# Mutating a minibinder against a C-type lysozyme inhibitor domain

A tyrosine stands on one strand of the binding site, offering both an aromatic ring and a hydroxyl group. It belongs to the target, a C-type lysozyme inhibitor domain-containing protein from unclassified Gammaproteobacteria, whose partner here is a helical minibinder of 94 residues. Every structure and outcome below is computed, and none is measured.

Target sequence: MRYGIYTLFIALWTTACYAAPNFTGIYKCKGFDPYLNKEYSGTIRIIPQNTVYSLEMEYNTGDKAIGTGGLYDDNTIAVVFQNVKDLKKVGLERYSYSQDHLSIQGYWVYLGQDKLGKEVCEKM

Starting binder: SKEEEKEIIIDIIQTQLVILLKLIKKAKDKEEKEKYFELFKAILDFLLSISGGDPDDYKKAFKSKDPDEQFDFAVDYLSKNFPDRKKKFEKLKK

Structure prediction before any mutation:
């Protein structure tokens, strides 16, 4: 799989319009990494950038990732992310608001892989 | 279960493909559309690999150099082969 292509395309997702601020904010997250079989915690910052969201992710493992997210509907964004320290770790993530709109639930997978990661985030 | 997790992974990928088609529709020119289509094709390859699909069929949709034809083929292909999201894909043609 050619993961370098996705780094280039993440940088090319910007356009001239503002994304809706539905997901903007800083979130505390807890999740499970099925590739390491370990729980993790972290912080994500979601910032509108033209017609998409920019995501910055930082985890208690020392890992950091960046991502670009598009609004699928009023309650869901789809994210392409890449670990900044390990460029082969490229994946897809979907965040959806909980029914009470107090948290977002994330599901993620690395490209070309078949193990489902899970994450729940609360807005700070 | 493994079956439920695979379905969620497929759902994640399909959601991303809808977003890419929205970006293609809004793109300012052919060059920007072509860049989005390259990413779209890579993610579609992932979908087909995990769902057991045949990539040869969709390659015909991207032989045209006309982005509008590519867009229509992509929507039709996804609607036919992944009917769970048919309404989302077909809305993009409006």
């Amino acid at each position: 799989m050619r993961y370098g292509i996705y780094t280039l395309f993440i940088a090319l997702w910007t356009t001239a319009c503002y994304a809706a601020p539905n997901f903007t904010g800083i979130y505390k997250c807890k999740g499970f990494d099925p590739y390491l079989n370990k729980e993790y915690s972290g912080t994500i910052r979601i910032i509108p950038q033209n017609t998409v969201y920019s995501l910055e992710m930082e985890y208690n493992t020392g890992d950091k990732a960046i991502g670009t997210g598009g609004l699928y509907d009023d309650n869901t964004i789809a994210v392409v992310f890449q670990n900044v320290k390990d460029l082969k770790k490229v994946g897809l993530e979907r965040y959806s608001y909980s029914q009470d709109h107090l948290s977002i639930q994330g599901y993620w997978v690395y490209l070309g892989q078949d193990k489902l990661g899970k994450e729940v985030c609360e807005k700070m | 279960s493994k079956e439920e997790e695979k379905e969620i992974i497929i759902d994640i990928i399909q959601t991303q493909l809808v977003i890419l088609l929205k970006l293609i529709k809004k793109a300012k020119d052919k060059e920007e559309k072509e860049k989005y289509f390259e990413l779209f094709k890579a993610i579609l390859d992932f979908l087909l690999s995990i769902s057991g699909g045949d990539p040869d069929d969709y390659k015909k949709a991207f032989k045209s150099k006309d982005p509008d034809e590519q867009f229509d083929f992509a929507v039709d292909y996804l609607s036919k082969n992944f009917p769970d999201r048919k309404k989302k894909f077909e809305k993009l043609k409006k």

The tyrosine is target Y72, met in the starting model by binder T15, V18, I19 and K88. Binder helix 1 also crosses target L92, Y107 and L116, while helix 2 sets F46 against target L92, V109, L111 and G112. Each mutant is a binder variant made from, and compared with, the running best, initially the starting design.

## 1. D84->K

D84->K ranks worse than the starting design and is dropped. This loop position makes no lasting target contact with either charge, so the contacts do not explain the decline.

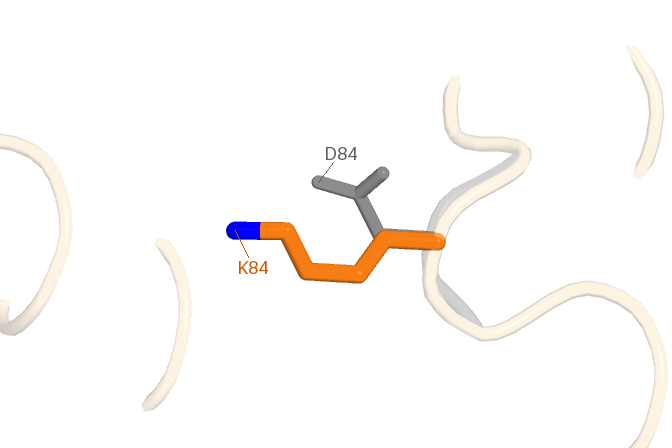
D84->K, with the old side chain gray and the new one orange; target residues, blue in close-ups, are too distant to appear here. Each close-up shows one of several predicted models, with close polar atoms joined by dashes; the text counts only contacts that most of the models share.

## 2. E5->P/I9->E

E5->P/I9->E underperforms heavily in silico. Beforehand, both helix 1 residues touch target L116, and I9 also meets target V109 and D114; the mutant cannot be placed reliably. Proline may disturb the helix, and glutamate would bring a negative charge beside hydrophobic side chains and an aspartate.

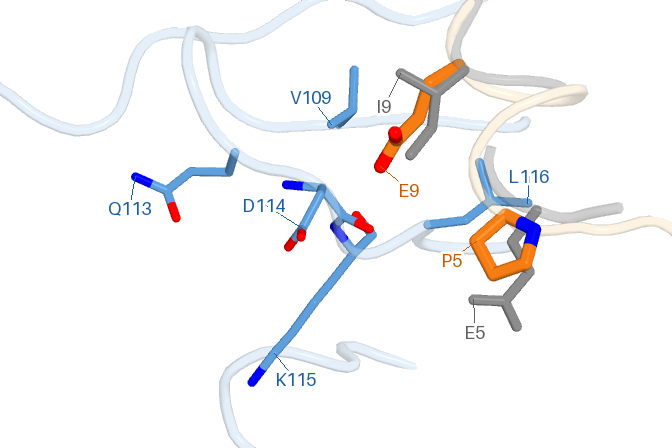
I9->E and E5->P laid onto the earlier pose, near target V109, D114 and L116.

## 3. I8->M/Q16->K

I8->M/Q16->K is predicted to bind far more weakly. In the running best, I8 rests against target Y107 and L116, and Q16 against target A78 and V80. No dependable binding mode emerges for the mutant. Burying a lysine charge in that nonpolar patch is a plausible cost, though the methionine may contribute.

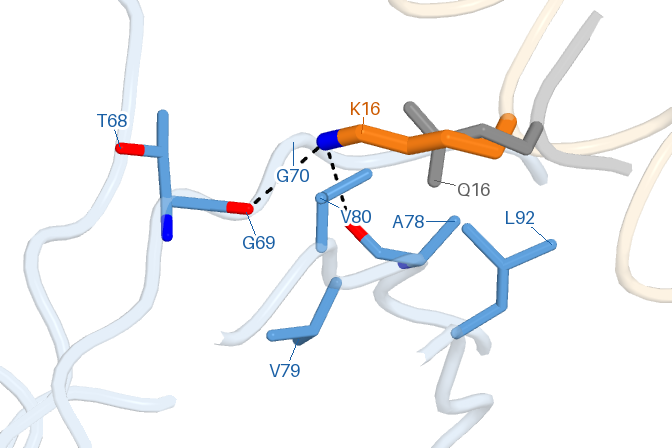
Q16->K among target G70, A78, V79, V80 and L92.

## 4. L39->Y/K88->E

L39->Y/K88->E is superior by the score and becomes the running best. On helix 5, E88 keeps the lysine's contact with target Y72 and adds a hydrogen bond to it. Position 39, on helix 2, has no persistent target contact before or after. The new bond may help, but the effects of the two mutations cannot be separated.

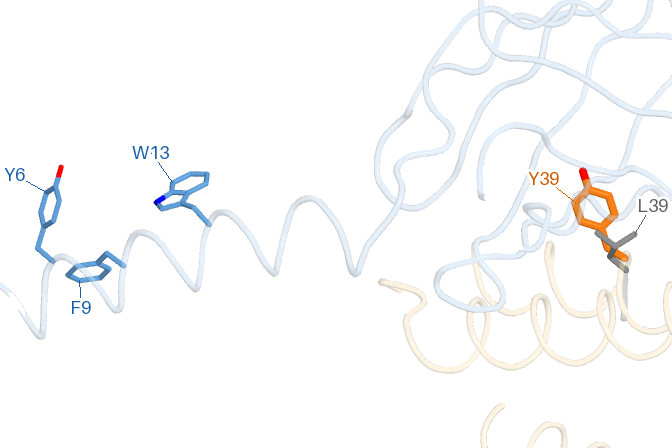
L39->Y with target Y6, F9 and W13.

## 5. D11->G/I12->K/K22->I/E88->K

D11->G/I12->K/K22->I/E88->K ranks far worse, with no trustworthy placement. The mutant removes the acid that pairs with target R94 and puts a charge where I12 meets target L92, R94 and Y107. It also replaces K22, which grazes target Y72, and E88, which hydrogen-bonds to it. The changes at 11 and 12 look the most disruptive chemically, although neither is tested alone.

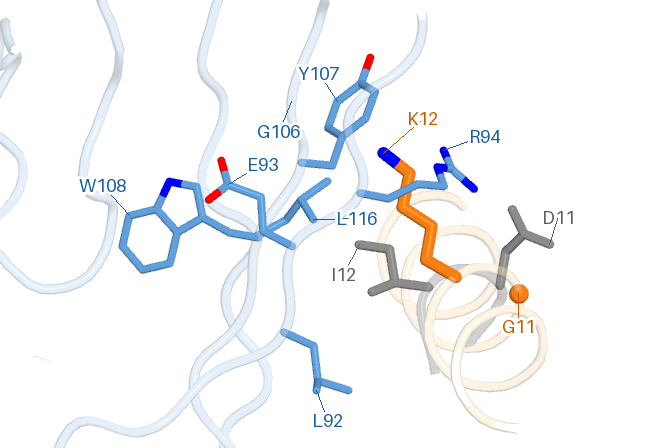
I12->K and D11->G laid onto the earlier pose, facing target L92, R94 and Y107.

## 6. E5->M

On its own, E5->M is far inferior by the score. E5 lies against target L116, and with methionine the complex is no longer confidently modelled. That contact does not explain the result, since methionine should suit a leucine. Glutamate may instead matter for its charge, which generally stabilizes the start of a helix.

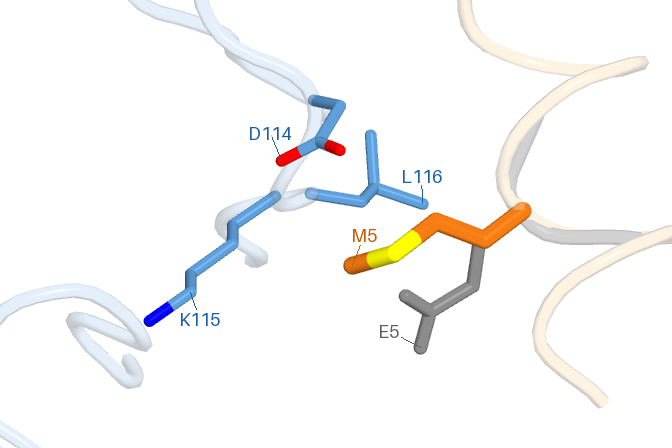
E5->M laid onto the earlier pose, beside target D114, K115 and L116.

## 7. I12->T/F46->Y

Much weaker binding is predicted for I12->T/F46->Y. The smaller, more polar T12 only brushes target L92, R94 and Y107, where isoleucine sits snugly. Y46 loses target V109 but hydrogen-bonds to the backbone of target Y110 and Q113. The new bonds apparently cannot make up for the lost hydrophobic packing, though either mutation could be responsible.

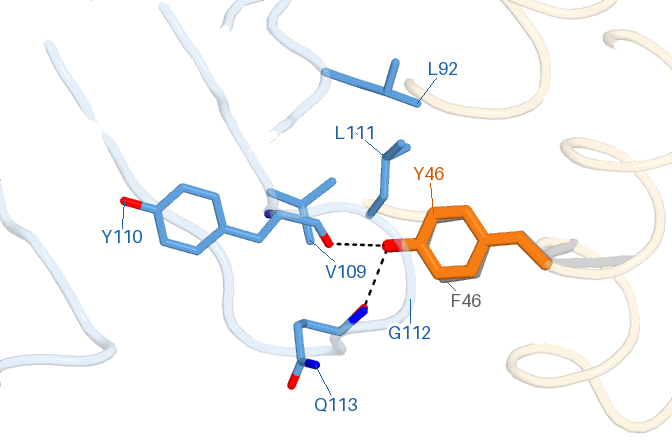
F46->Y near target V109, Y110 and Q113, with the old binder laid onto the new pose.

## 8. I8->V/I9->L/Q16->S/E88->K

I8->V/I9->L/Q16->S/E88->K underperforms by a wide margin in silico. V8 keeps the same partners, but L9 loses target D114, S16 no longer reaches target V80, and K88 touches target Y72 without a hydrogen bond. Binder K26 gains a contact with target T51. Several small losses of fit may be adding up.

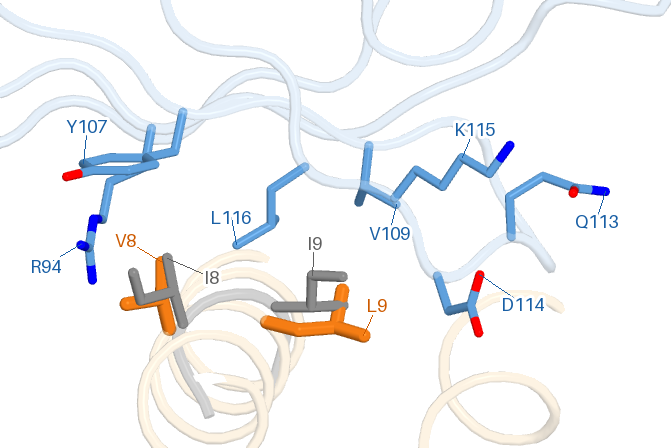
I9->L and I8->V with target Y107, V109, D114 and L116.

## 9. I12->D/T15->V/I43->V/E88->M

I12->D/T15->V/I43->V/E88->M ranks much worse, and its position on the target is uncertain. In the running best, I12 and I43 share target L92, while T15 and E88 meet target Y72. An aspartate between target L92 and Y107 would be costly to strip of water, making it the likeliest cause, though an unproven one.

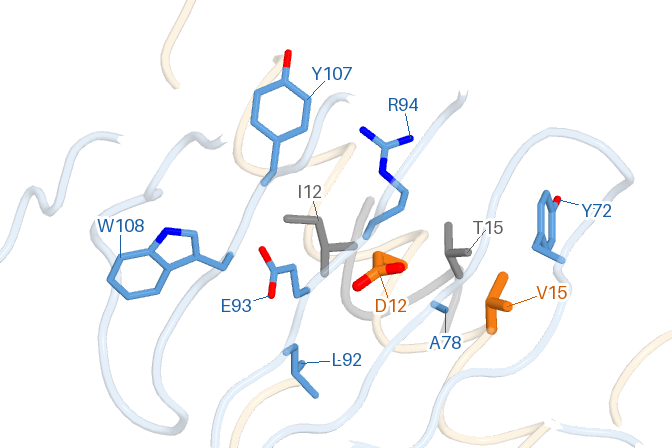
I12->D and T15->V with target Y72, L92, R94 and Y107.

## 10. I8->E/D45->E/I50->V/S51->A

I8->E/D45->E/I50->V/S51->A is inferior by the score. E8 retains target Y107 and L116 and forms a salt bridge with target R94. On helix 2, V50 loses a faint contact with target D114, and positions 45 and 51 stay off the interface. Binder Q16 and I19 lose target V80 and G70 respectively, which may outweigh the new charge pair.

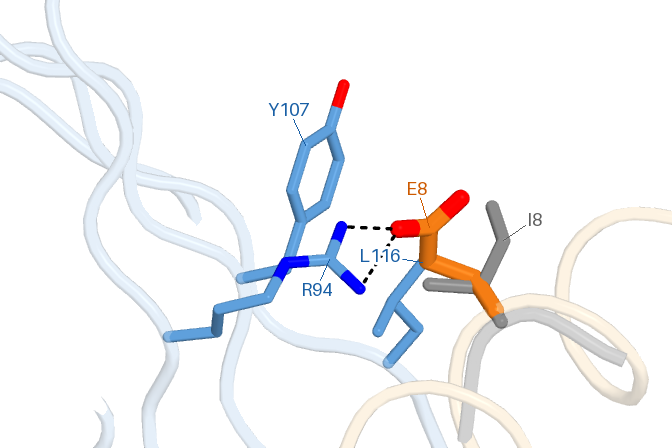
I8->E beside target R94, Y107 and L116.

## 11. R85->H/E88->K

R85->H/E88->K ranks about level, so mutant 4 remains the running best. In a binder loop, H85 preserves the arginine's hydrogen bond to target Y72 and also leans against that residue. K88 still touches the tyrosine and bonds to its backbone, while binder Q16 loses target V80. The tyrosine seems to accept different polar partners, so glutamate at 88 is dispensable in this combination.

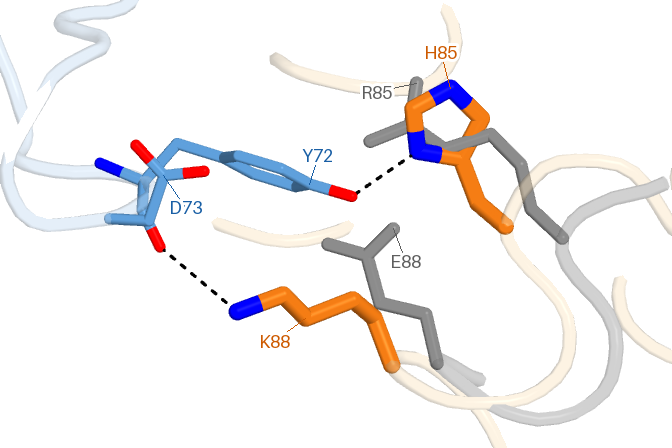
E88->K and R85->H near target Y72 and D73, with the old binder laid onto the new pose.

## 12. T15->I

T15->I is predicted to bind far more tightly and is carried forward. Threonine at this helix 1 position touches only target Y72, whereas isoleucine also reaches target A78 and R94. The larger nonpolar side chain probably fills the space between the ring, the alanine and the arginine's aliphatic stem.

Contacts shift elsewhere too. Binder E5 gains a salt bridge with target K118, and binder Y39 meets target F9 and L12, while binder I13 and Q16 lose target L92 and V80 respectively. Whatever their share in the result, the gain traces to this single mutation.

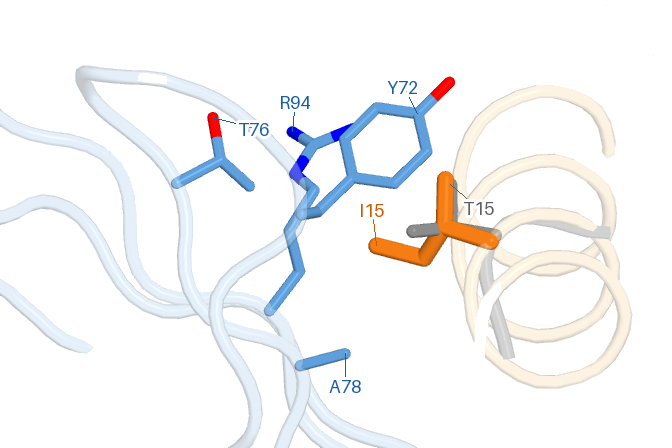
T15->I among target Y72, T76, A78 and R94, with the old binder laid onto the new pose.

## 13. I8->W/Q16->Y/L23->N/Y39->V

Against the new running best, I8->W/Q16->Y/L23->N/Y39->V is far inferior by the score and finds no convincing pose. Before mutation, I8 meets target Y107 and L116, and Q16 touches target W13 and L92 while bonding to the backbone of target V79. Bulky rings may crowd both sites. Binder L23 and Y39 lie against the target's hydrophobic N-terminal stretch, so replacing them could also matter.

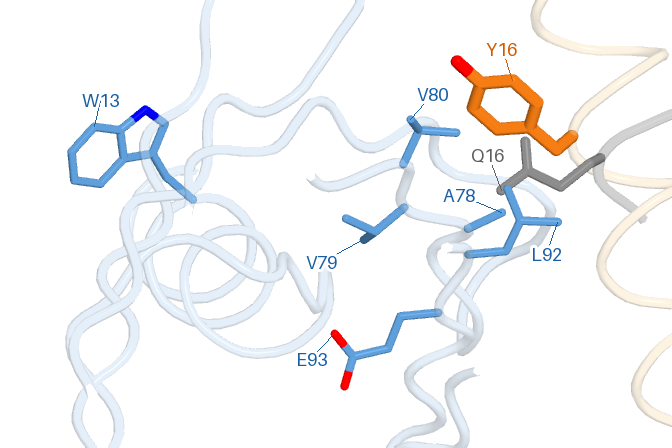
Q16->Y with target W13, V79, V80 and L92.

## 14. I12->P/E38->L

I12->P/E38->L underperforms severely in silico, leaving the binding mode unresolved. In the running best, I12 nestles against target L92, E93 and Y107, whereas E38 only skims target I5. Proline lacks the backbone hydrogen that a helix needs, so it likely distorts helix 1 at the center of the interface.

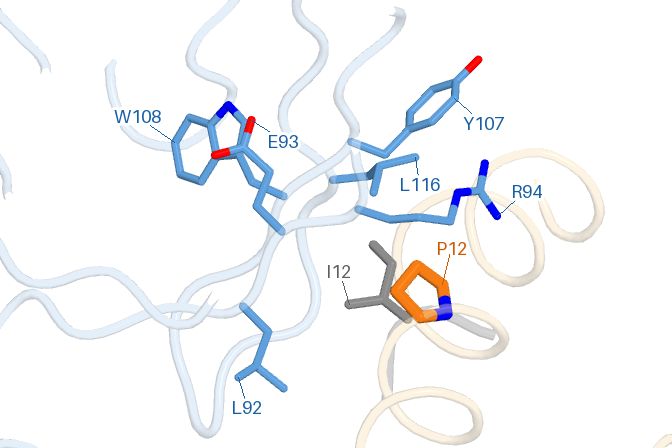
I12->P laid onto the earlier pose, facing target L92, E93 and Y107.

## 15. I19->V/L23->I/I50->V/P67->N

I19->V/L23->I/I50->V/P67->N outperforms the running best in silico and replaces it. V19 keeps target G70, Y72 and A78 but releases target W13, and position 23 trades target A16 for a light touch on target V52. V50 loses target D114, and position 67, on helix 4, remains outside the interface.

Binder I13 regains target L92 and binder Q16 regains target A78 and V80, while binder E5 loses its salt bridge and binder Y39 leaves target L8 and F9. Helix 1 may now settle more closely onto the strands, but no single mutation can be credited.

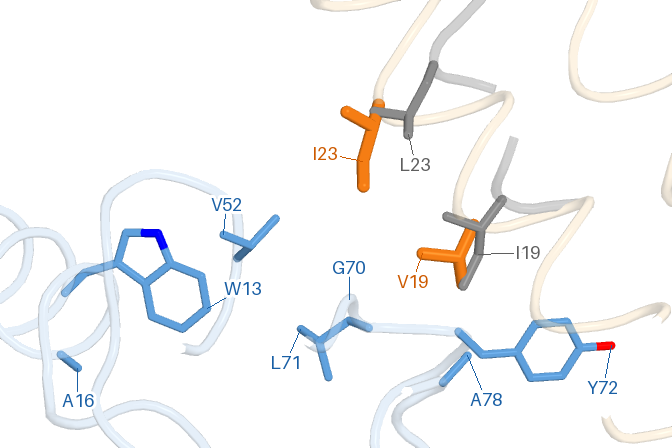
I19->V and L23->I with target W13, A16, V52, G70, Y72 and A78.

## 16. K6->R/F37->V

Weaker binding is predicted for K6->R/F37->V. Neither position steadily touches the target before or after, although binder I12 loses target E93. The effect seems indirect, perhaps because removing a large ring loosens the binder's own fold.

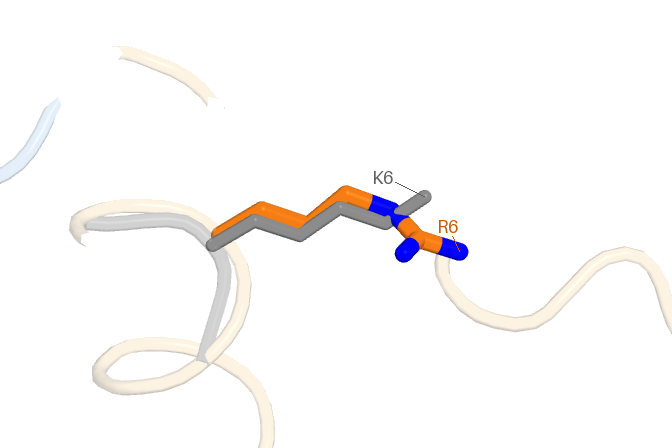
K6->R, with no target residue near enough to be drawn.

## 17. D11->Q/I15->S

D11->Q/I15->S ranks worse. Q11 still touches target R94 but cannot form the salt bridge. S15 keeps target Y72 and hydrogen-bonds to the same arginine, yet loses target A78. Elsewhere, binder I12 gains target V109 and binder F46 loses target Q113. A hydrogen bond appears to be a poor exchange for a charge pair and a well-filled hydrophobic space.

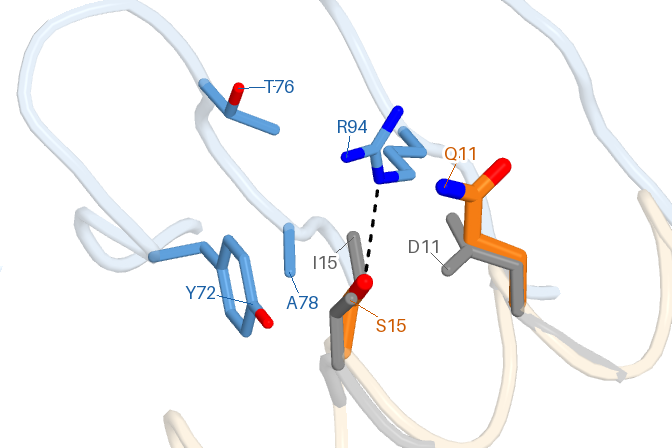
I15->S and D11->Q with target Y72, T76, A78 and R94.

## 18. F46->H

F46->H is about equal by the score and is not adopted. Histidine gives up target L92, stays against target V109, L111 and G112, and hydrogen-bonds to the backbone of target G112 and Q113. Polar bonds to this loop plausibly offset the lost nonpolar contact. Binder I9 also picks up target K115.

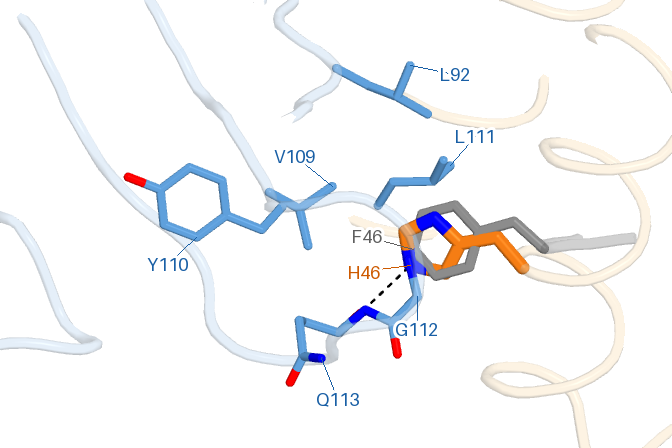
F46->H beside target L92, V109, L111, G112 and Q113.

## 19. F46->H/K63->E

F46->H/K63->E performs on a par with the running best in silico, which therefore stays. H46 makes the same exchange as in mutant 18, and binder I9 again reaches target K115. Position 63, on helix 3, has no stable target contact with either charge, and the reversal appears neutral.

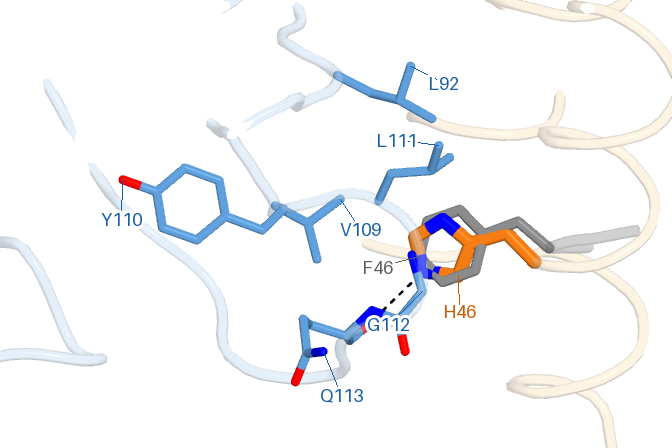
F46->H in the double mutant, with target V109, L111, G112 and Q113.

## The final design and what the target wants

The overall best is mutant 15, which ranks far better than the start and has a confidently predicted interface. It carries T15->I/I19->V/L23->I/L39->Y/I50->V/P67->N/K88->E, accumulated from mutants 4, 12 and 15.

Final binder: SKEEEKEIIIDIIQIQLVVLLKIIKKAKDKEEKEKYFEYFKAILDFLLSVSGGDPDDYKKAFKSKDNDEQFDFAVDYLSKNFPDRKKEFEKLKK

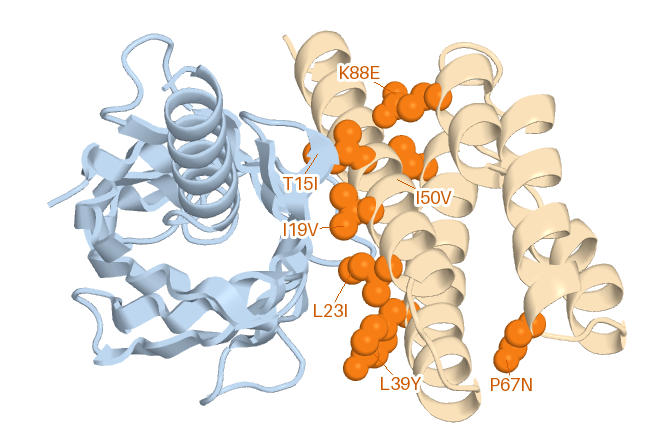
The final complex, with the target pale blue, the binder pale orange and side chains that differ from the start as orange spheres.

The predictions favor a helix that lays branched hydrophobic side chains across the target's strands. The clearest preference is for isoleucine at binder position 15, between target Y72, A78 and R94. Binder I12 covers target L92, E93, Y107 and W108, while binder I8 and I9 extend the stripe to target L116. Binder I13 and I43 also meet target L92, and binder V18 and V19 flank target Y72. Support for these other positions comes from contacts or combined mutations, so it is less direct.

Around this stripe, the favored design keeps an aspartate at binder 11 opposite target R94, a glutamine at 16 that bonds to the target V79 backbone, and a glutamate at 5, where even methionine is costly. Binder positions 22, 85 and 88 supply hydrogen bonds to target Y72, with some freedom of side chain at 85 and 88. At binder 46, phenylalanine and histidine serve about equally against the target loop.

The predictions disfavor mutants with proline in helix 1, charged or small polar residues in its hydrophobic stripe, or bulky rings at 8 and 16 together. A new hydrogen bond or salt bridge brings no predicted gain in the mutants that give up packing for it at the same position, and even residues that never touch the target need to be changed with care.